# Redesigning a minibinder against a DinB-like protein

The target is a DinB-like domain-containing protein from Ignavibacteria, possibly one domain of a longer chain.

Target sequence: MGDVTQLVERYRRAYTELRASVEGLTGEQLSRKPSPEKWSIREIFQHLLDSELHTSLRIKKVLAEEKPRLSPFDQEEWARKLRYESMDPHAAVLAFGLLRELNGNLLALLTEEQWNRTGIHEERGTLSVRDLVQDAVEHGEAHLLQVRAIREAL

Starting binder, 70 residues: MTNDEYRERKRRSTEQAMDDLRAAIESGADRETLIELSDVLEDLVYGPSLDPVFPAEEAAEVLKAARAAL

The predicted pose of the binder on its target:
Amino acid sequence: MGDVTQLVERYRRAYTELRASVEGLTGEQLSRKPSPEKWSIREIFQHLLDSELHTSLRIKKVLAEEKPRLSPFDQEEWARKLRYESMDPHAAVLAFGLLRELNGNLLALLTEEQWNRTGIHEERGTLSVRDLVQDAVEHGEAHLLQVRAIREAL
Amino acid sequence: MTNDEYRERKRRSTEQAMDDLRAAIESGADRETLIELSDVLEDLVYGPSLDPVFPAEEAAEVLKAARAAL
């Protein structure tokens, strides 16, 4: 259980770091794209929220259902169709943080057996709760580095 | 494919993309080449996907070096 404790701590920490990464930025800076094909910070933050919603559902299904199917999520279509470039990134990171806080509280209560419960991913095979949380942690940390890189180039 | 095999494949692809970009920086490659190789690495590390990307910190440093070389 020691390694899942550290994993949950990394999971919870993402909100504070992401919020700090955009302190002091103007709306114009939040909307600047590194190139026409790349996301602005505004779009990245909305993506992080929607990804967390999807991951939250996957974790809950694996905990509550027997070997559920884990559906794909077309993130590029969501970004385009849901107008990420027009969303409020401060509201997005706050909602992300609340989701991570609530999910972190649930994760802190899990037994080893629950951490090892699985769902079925068509391409990746069997994924445990531990795998899903590890993915979420790495995904958030990678996007934090991306946001910092955009900020450095402002 | 198993999740372990999936993650190992992603690691190897990311490492290869980093090595390619490092070599281009060291050889003094032109701006278009550095941009193209940076885009490949960025798609692997920061791509819009729920799937894990790694090694993110090392890749971020190589991308920073590429930007400094532009």

The site on the target is largely helical. One stretch presents acidic Asp135, Glu138 and Glu152 alongside nonpolar Ala142 and Leu145, while a strand supplies Arg124 and loops supply Lys38 and Phe73.

All structures and binding outcomes here come from computation rather than measurement. Each round makes replacements in the template, the best binder so far, and is judged against it.

## Round 1: F54V

Does F54V reduce binding to the target?

Prediction: No, it increases it. In the binder's loop, Phe54 rests against target Glu138, which the smaller valine only grazes. Neighbouring Val53 gains a backbone hydrogen bond to Glu138, suggesting that removing the ring lets the loop settle differently. F54V enters the template.

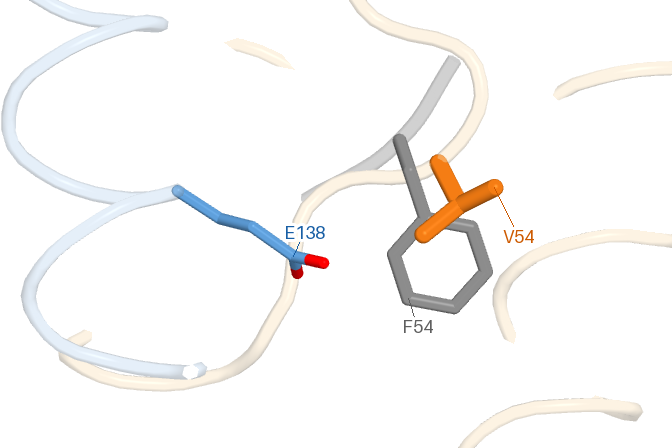
F54V beside target Glu138, with the old side chain gray, the new one orange and target residues blue. Throughout, dashed lines are the polar contacts of just the one model drawn; the discussion ignores those that don't recur across predictions.

## Round 2: G47N and V53P

Are G47N and V53P harmful or helpful to the complex?

Prediction: Harmful. Binder position 47, ending helix 2, skims target His143 either way. Pro53 loses valine's hydrogen bond to target Glu138 and its packing against Ala142. Proline lacks a backbone NH, a plausible cause, though neither replacement is tested alone. Both are dropped.

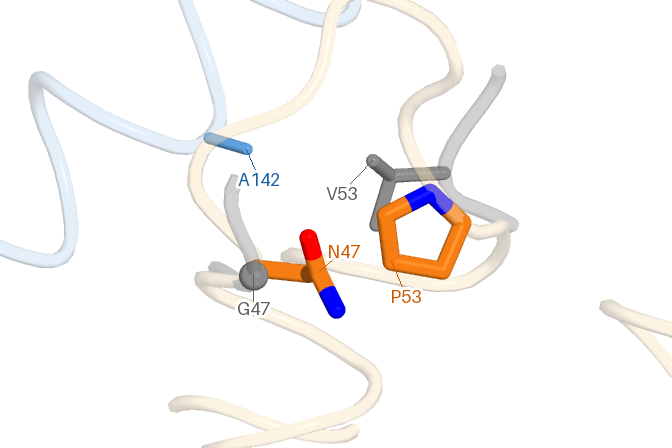
V53P and G47N, shown with target Ala142.

## Round 3: D39P and K64Y

Do D39P and K64Y strengthen binding?

Prediction: No, binding gets much weaker. Proline removes binder Asp39's salt bridge to target Lys38 and may distort helix 2, although binder Asp43 takes over the pairing. Position 64 in helix 3 remains marginal to target Glu152, and the binder's Val53 hydrogen bond disappears. Either replacement could contribute, and neither is kept.

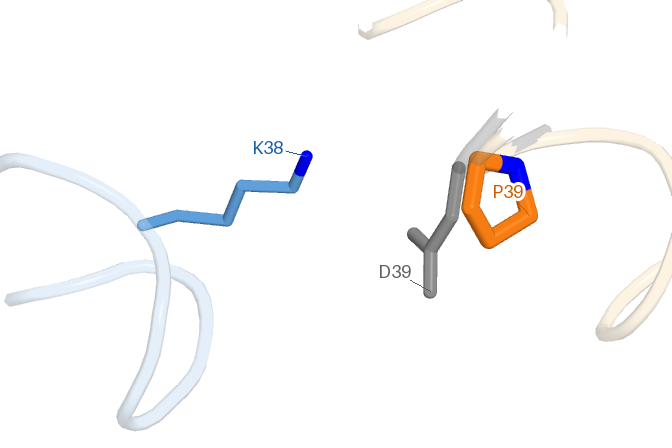
D39P, shown with target Lys38.

## Round 4: E42K

Does E42K reduce binding?

Prediction: Yes, sharply. Glu42 in binder helix 2 pairs with target Lys38, so lysine probably turns attraction into repulsion. The variant cannot be placed reliably on the target, leaving its contacts unknown. Glu42 stays.

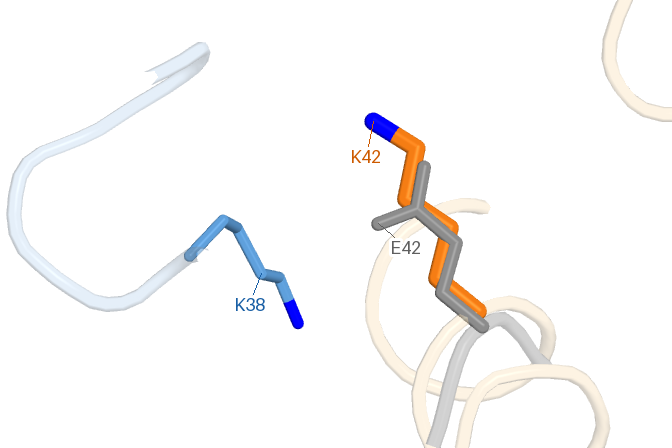
E42K, shown with target Lys38.

## Round 5: A56M

Is A56M harmful or helpful to the complex?

Prediction: Harmful. Ala56 in binder helix 3 only brushes target Leu145, whereas methionine lies against Glu138, Glu141 and Ala142. However, the binder loses its Val53 hydrogen bond and Ala60's contact with target Leu145, perhaps because the extra bulk props the helix away. Ala56 stays.

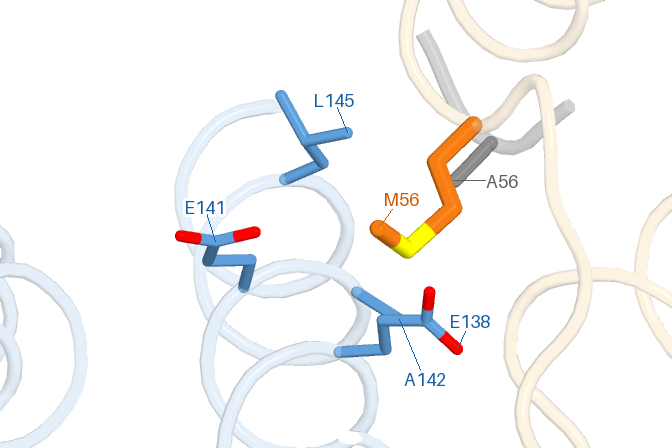
A56M, shown with target Glu138, Glu141, Ala142 and Leu145.

## Round 6: R7A

Does R7A strengthen binding?

Prediction: No, binding gets far weaker. Arg7 in binder helix 1 forms salt bridges with target Asp135 and Glu138, while alanine makes no lasting contact. Those attractions apparently outweigh the cost of sitting near the target's positive Arg124. The template is unchanged.

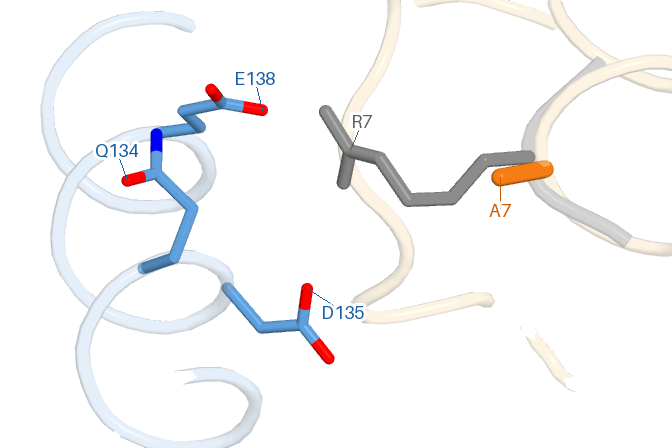
R7A, shown with target Gln134, Asp135 and Glu138.

## Round 7: A60G

Does A60G reduce binding?

Prediction: Yes, it reduces it. Ala60 in binder helix 3 nestles against target Leu145. Glycine loses that contact, and the binder's Val53 hydrogen bond goes too. Both the missing methyl group and a more flexible helix may contribute. Ala60 stays.

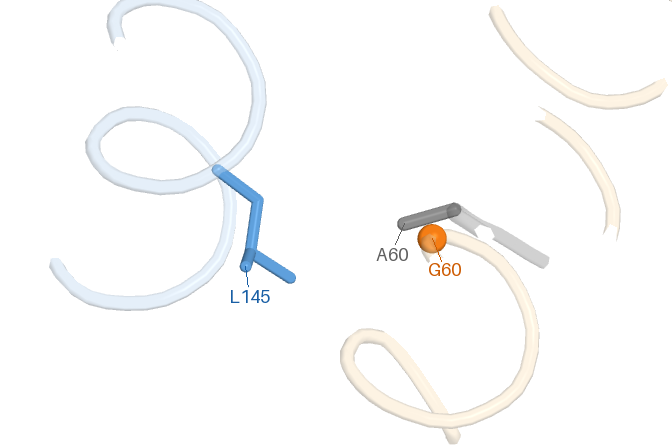
A60G, shown with target Leu145.

## Round 8: T2W

Is T2W harmful or helpful to the complex?

Prediction: Very harmful. Near the binder's N-terminus, Thr2 hardly reaches target Arg124, while tryptophan leans on Arg124 and Gly125. Binder Pro52 gains contact with target His139, but the Val53 hydrogen bond is lost. The large ring may shift the binder's seating. Thr2 stays.

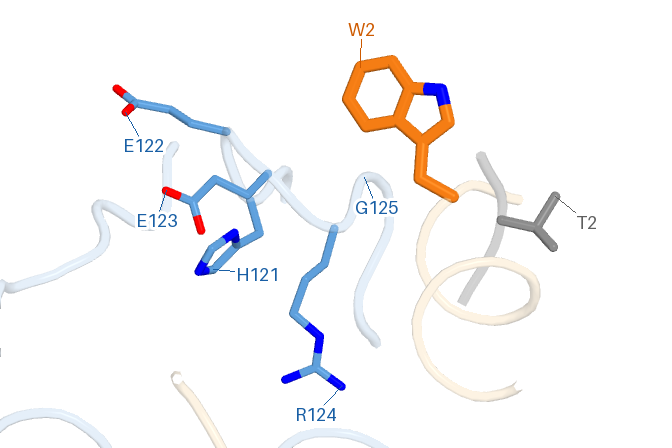
T2W, shown with target His121 through Gly125.

## Round 9: V53T

Does V53T strengthen binding?

Prediction: No, binding gets weaker. Threonine resembles valine in shape, yet this binder loop residue loses both its packing against target Ala142 and its backbone hydrogen bond to Glu138. A hydroxyl probably suits that nonpolar spot less well than a methyl. Val53 stays.

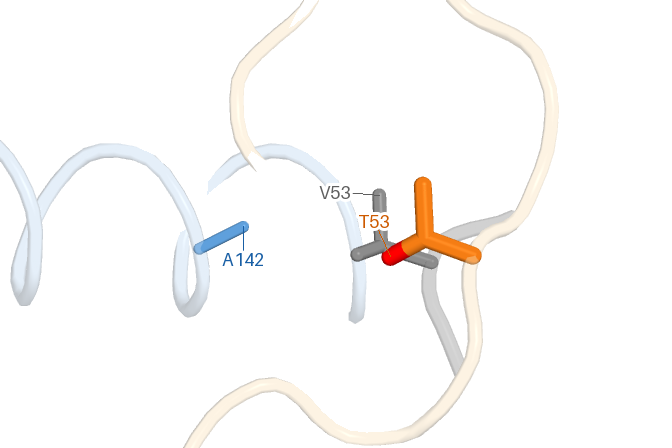
V53T, shown with target Ala142.

## Round 10: R67F

Does R67F reduce binding?

Prediction: Yes, greatly. Arg67 in binder helix 3 forms a salt bridge with target Glu152, while uncharged phenylalanine finds no stable partner. The binder also loses Ala60's packing and Val53's hydrogen bond, suggesting that the bridge anchors this side of the interface. Arg67 stays.

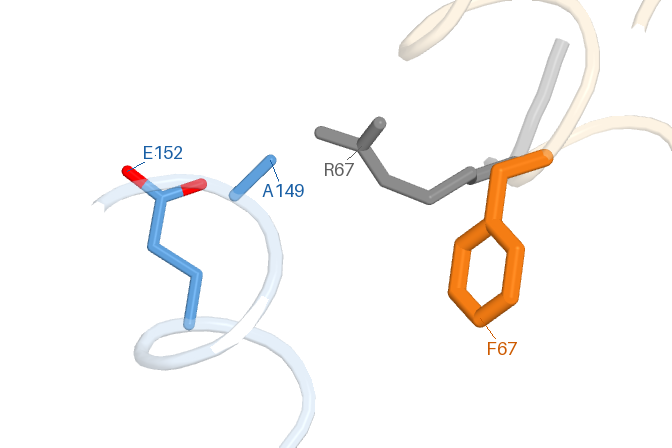
R67F, shown with target Ala149 and Glu152.

## Round 11: G47A and A56E

Are G47A and A56E harmful or helpful to the complex?

Prediction: Very harmful. Binder position 47 still only skims target His143. Position 56 trades a faint contact with target Leu145 for a negative charge beside Glu141, and the binder's Val53 hydrogen bond breaks. Repulsion or crowding is plausible, but G47A may share the blame. Both are dropped.

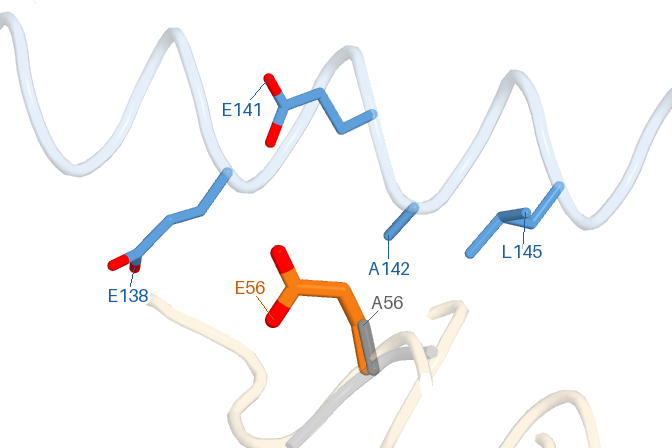
A56E, shown with target Glu138, Glu141, Ala142 and Leu145.

## Round 12: P55M

Does P55M strengthen binding?

Prediction: Yes, it strengthens binding. Neither residue at this binder loop position touches the target consistently, so direct contact does not explain the gain. Nearby Val53 now also packs against target Glu138, perhaps because removing proline frees the backbone. P55M joins the template.

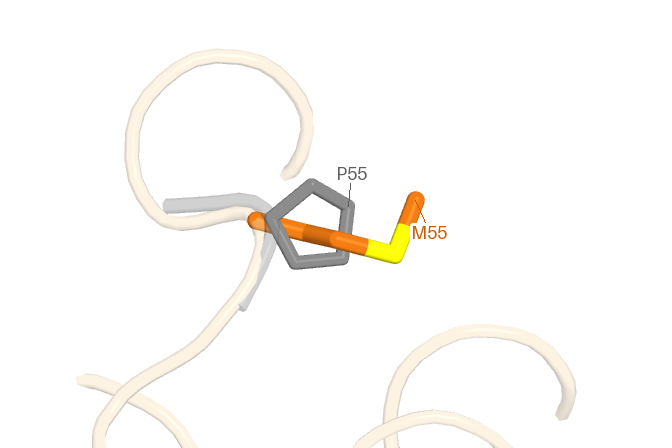
P55M, with no target residue close enough to draw.

## Round 13: Y6D and E42D

Do Y6D and E42D reduce binding?

Prediction: Yes, severely. In binder helix 1, Asp6 replaces tyrosine's packing against target Arg124 with a salt bridge, while the shorter Asp42 in helix 2 still pairs with target Lys38. Binder Asn3 loses its backbone-to-backbone hydrogen bond with Arg124, and Val53 its packing against target Glu138. Charge pairing seemingly cannot make up for poorer fit, though the two replacements' effects cannot be separated. Neither is kept.

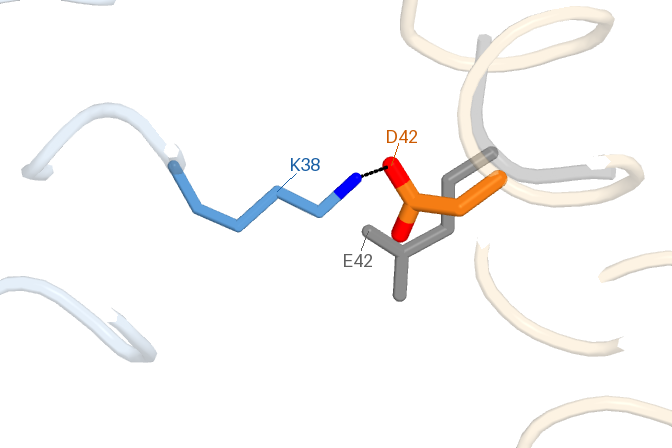
E42D, shown with target Lys38.

## Round 14: L50V

Is L50V harmful or helpful to the complex?

Prediction: Neither; roughly neutral. Leu50 in the binder's loop sits against target Ser51, His54 and Phe73, whereas valine merely grazes His139. Binder Arg67's bridge to target Glu152, which comes and goes between models, reappears and may offset the lost packing. The template keeps Leu50.

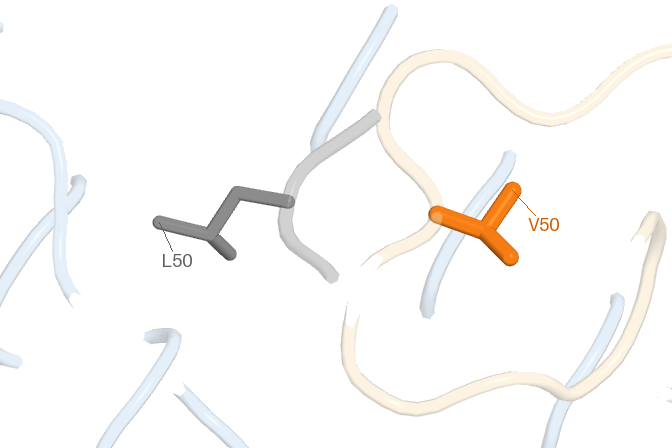
L50V, with the old binder laid onto the new pose and no target residue close enough to draw.

## Round 15: P48A and S49N

Do P48A and S49N strengthen binding?

Prediction: Yes, they strengthen binding. In the binder's loop, Ala48 gives up proline's packing against target Trp39 and Glu76 and its backbone hydrogen bond to Gln75. Where binder Ser49 made only glancing contacts, Asn49 packs against target Phe73 and Gln75, hydrogen bonds to Phe73's backbone and makes a backbone hydrogen bond to Gln75.

Binder Asp51 and Arg67 regain salt bridges to target Arg124 and Glu152, while Val53's packing against target Glu138 lapses. Asparagine's longer polar side chain may explain the gain, but neither replacement is tested alone. Both join the template.

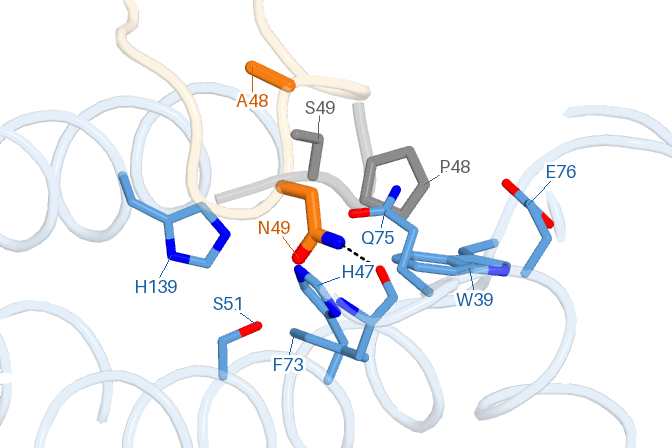
P48A and S49N, shown with target residues including Trp39, Phe73, Gln75 and Glu76.

## Round 16: R7Q

Does R7Q reduce binding?

Prediction: Yes, by a wide margin. Neutral glutamine cannot reproduce binder Arg7's salt bridges to target Asp135 and Glu138. The binder's loop also loses links from Asn49, Leu50 and Asp51 to the target's Phe73 backbone, Arg58 and Arg124, respectively. Together with R7A, this suggests that position 7 needs charge and reach. Arg7 stays.

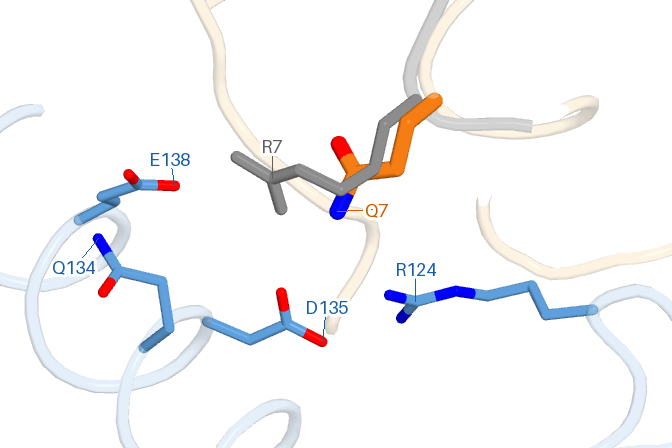
R7Q, shown with target Arg124, Gln134, Asp135 and Glu138.

## What does this target want from a binder?

The best design carries P48A, S49N, F54V and P55M. It is predicted to bind far better than the starting binder, and its interface is modelled with confidence.

Final binder: MTNDEYRERKRRSTEQAMDDLRAAIESGADRETLIELSDVLEDLVYGANLDPVVMAEEAAEVLKAARAAL

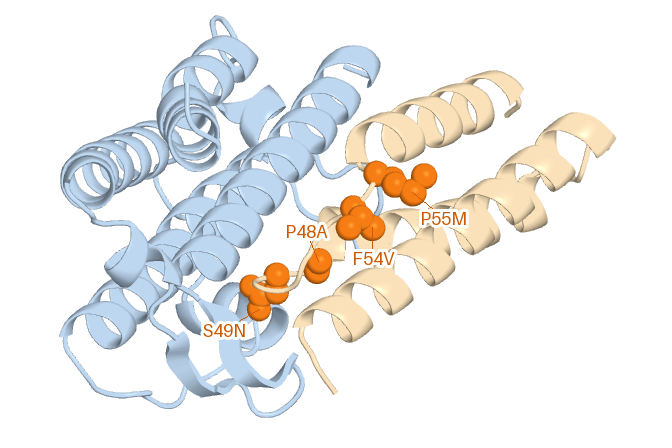
The final complex, with the target pale blue, the binder pale orange and the side chains from P48A, S49N, F54V and P55M as orange spheres.

The predictions favor a charged anchor on each binder helix: Arg7 facing target Asp135 and Glu138, Glu42 (alongside Asp39) facing target Lys38, and Arg67 facing target Glu152. Binder Asn3 and Tyr6 add hydrogen bonding and packing around target Arg124.

Against target Ala142 and Leu145, they favor compact nonpolar side chains at binder Val53, Ala56 and Ala60, with Tyr46 also packing there but untested. Val53's backbone hydrogen bond to target Glu138 vanishes in many poorer variants and looks worth preserving. The surrounding binder loop fares best with Val54, Met55, and Ala48 paired with polar Asn49, while position 50 tolerates leucine or valine.

The predictions argue against neutralizing or reversing the anchors, enlarging binder positions 2 or 56, making 53 polar, or putting glycine at 60. Prolines at 39 and 53 are suspect, though tried only alongside other replacements. A new contact appears to be worth little when it unsettles the rest of the interface.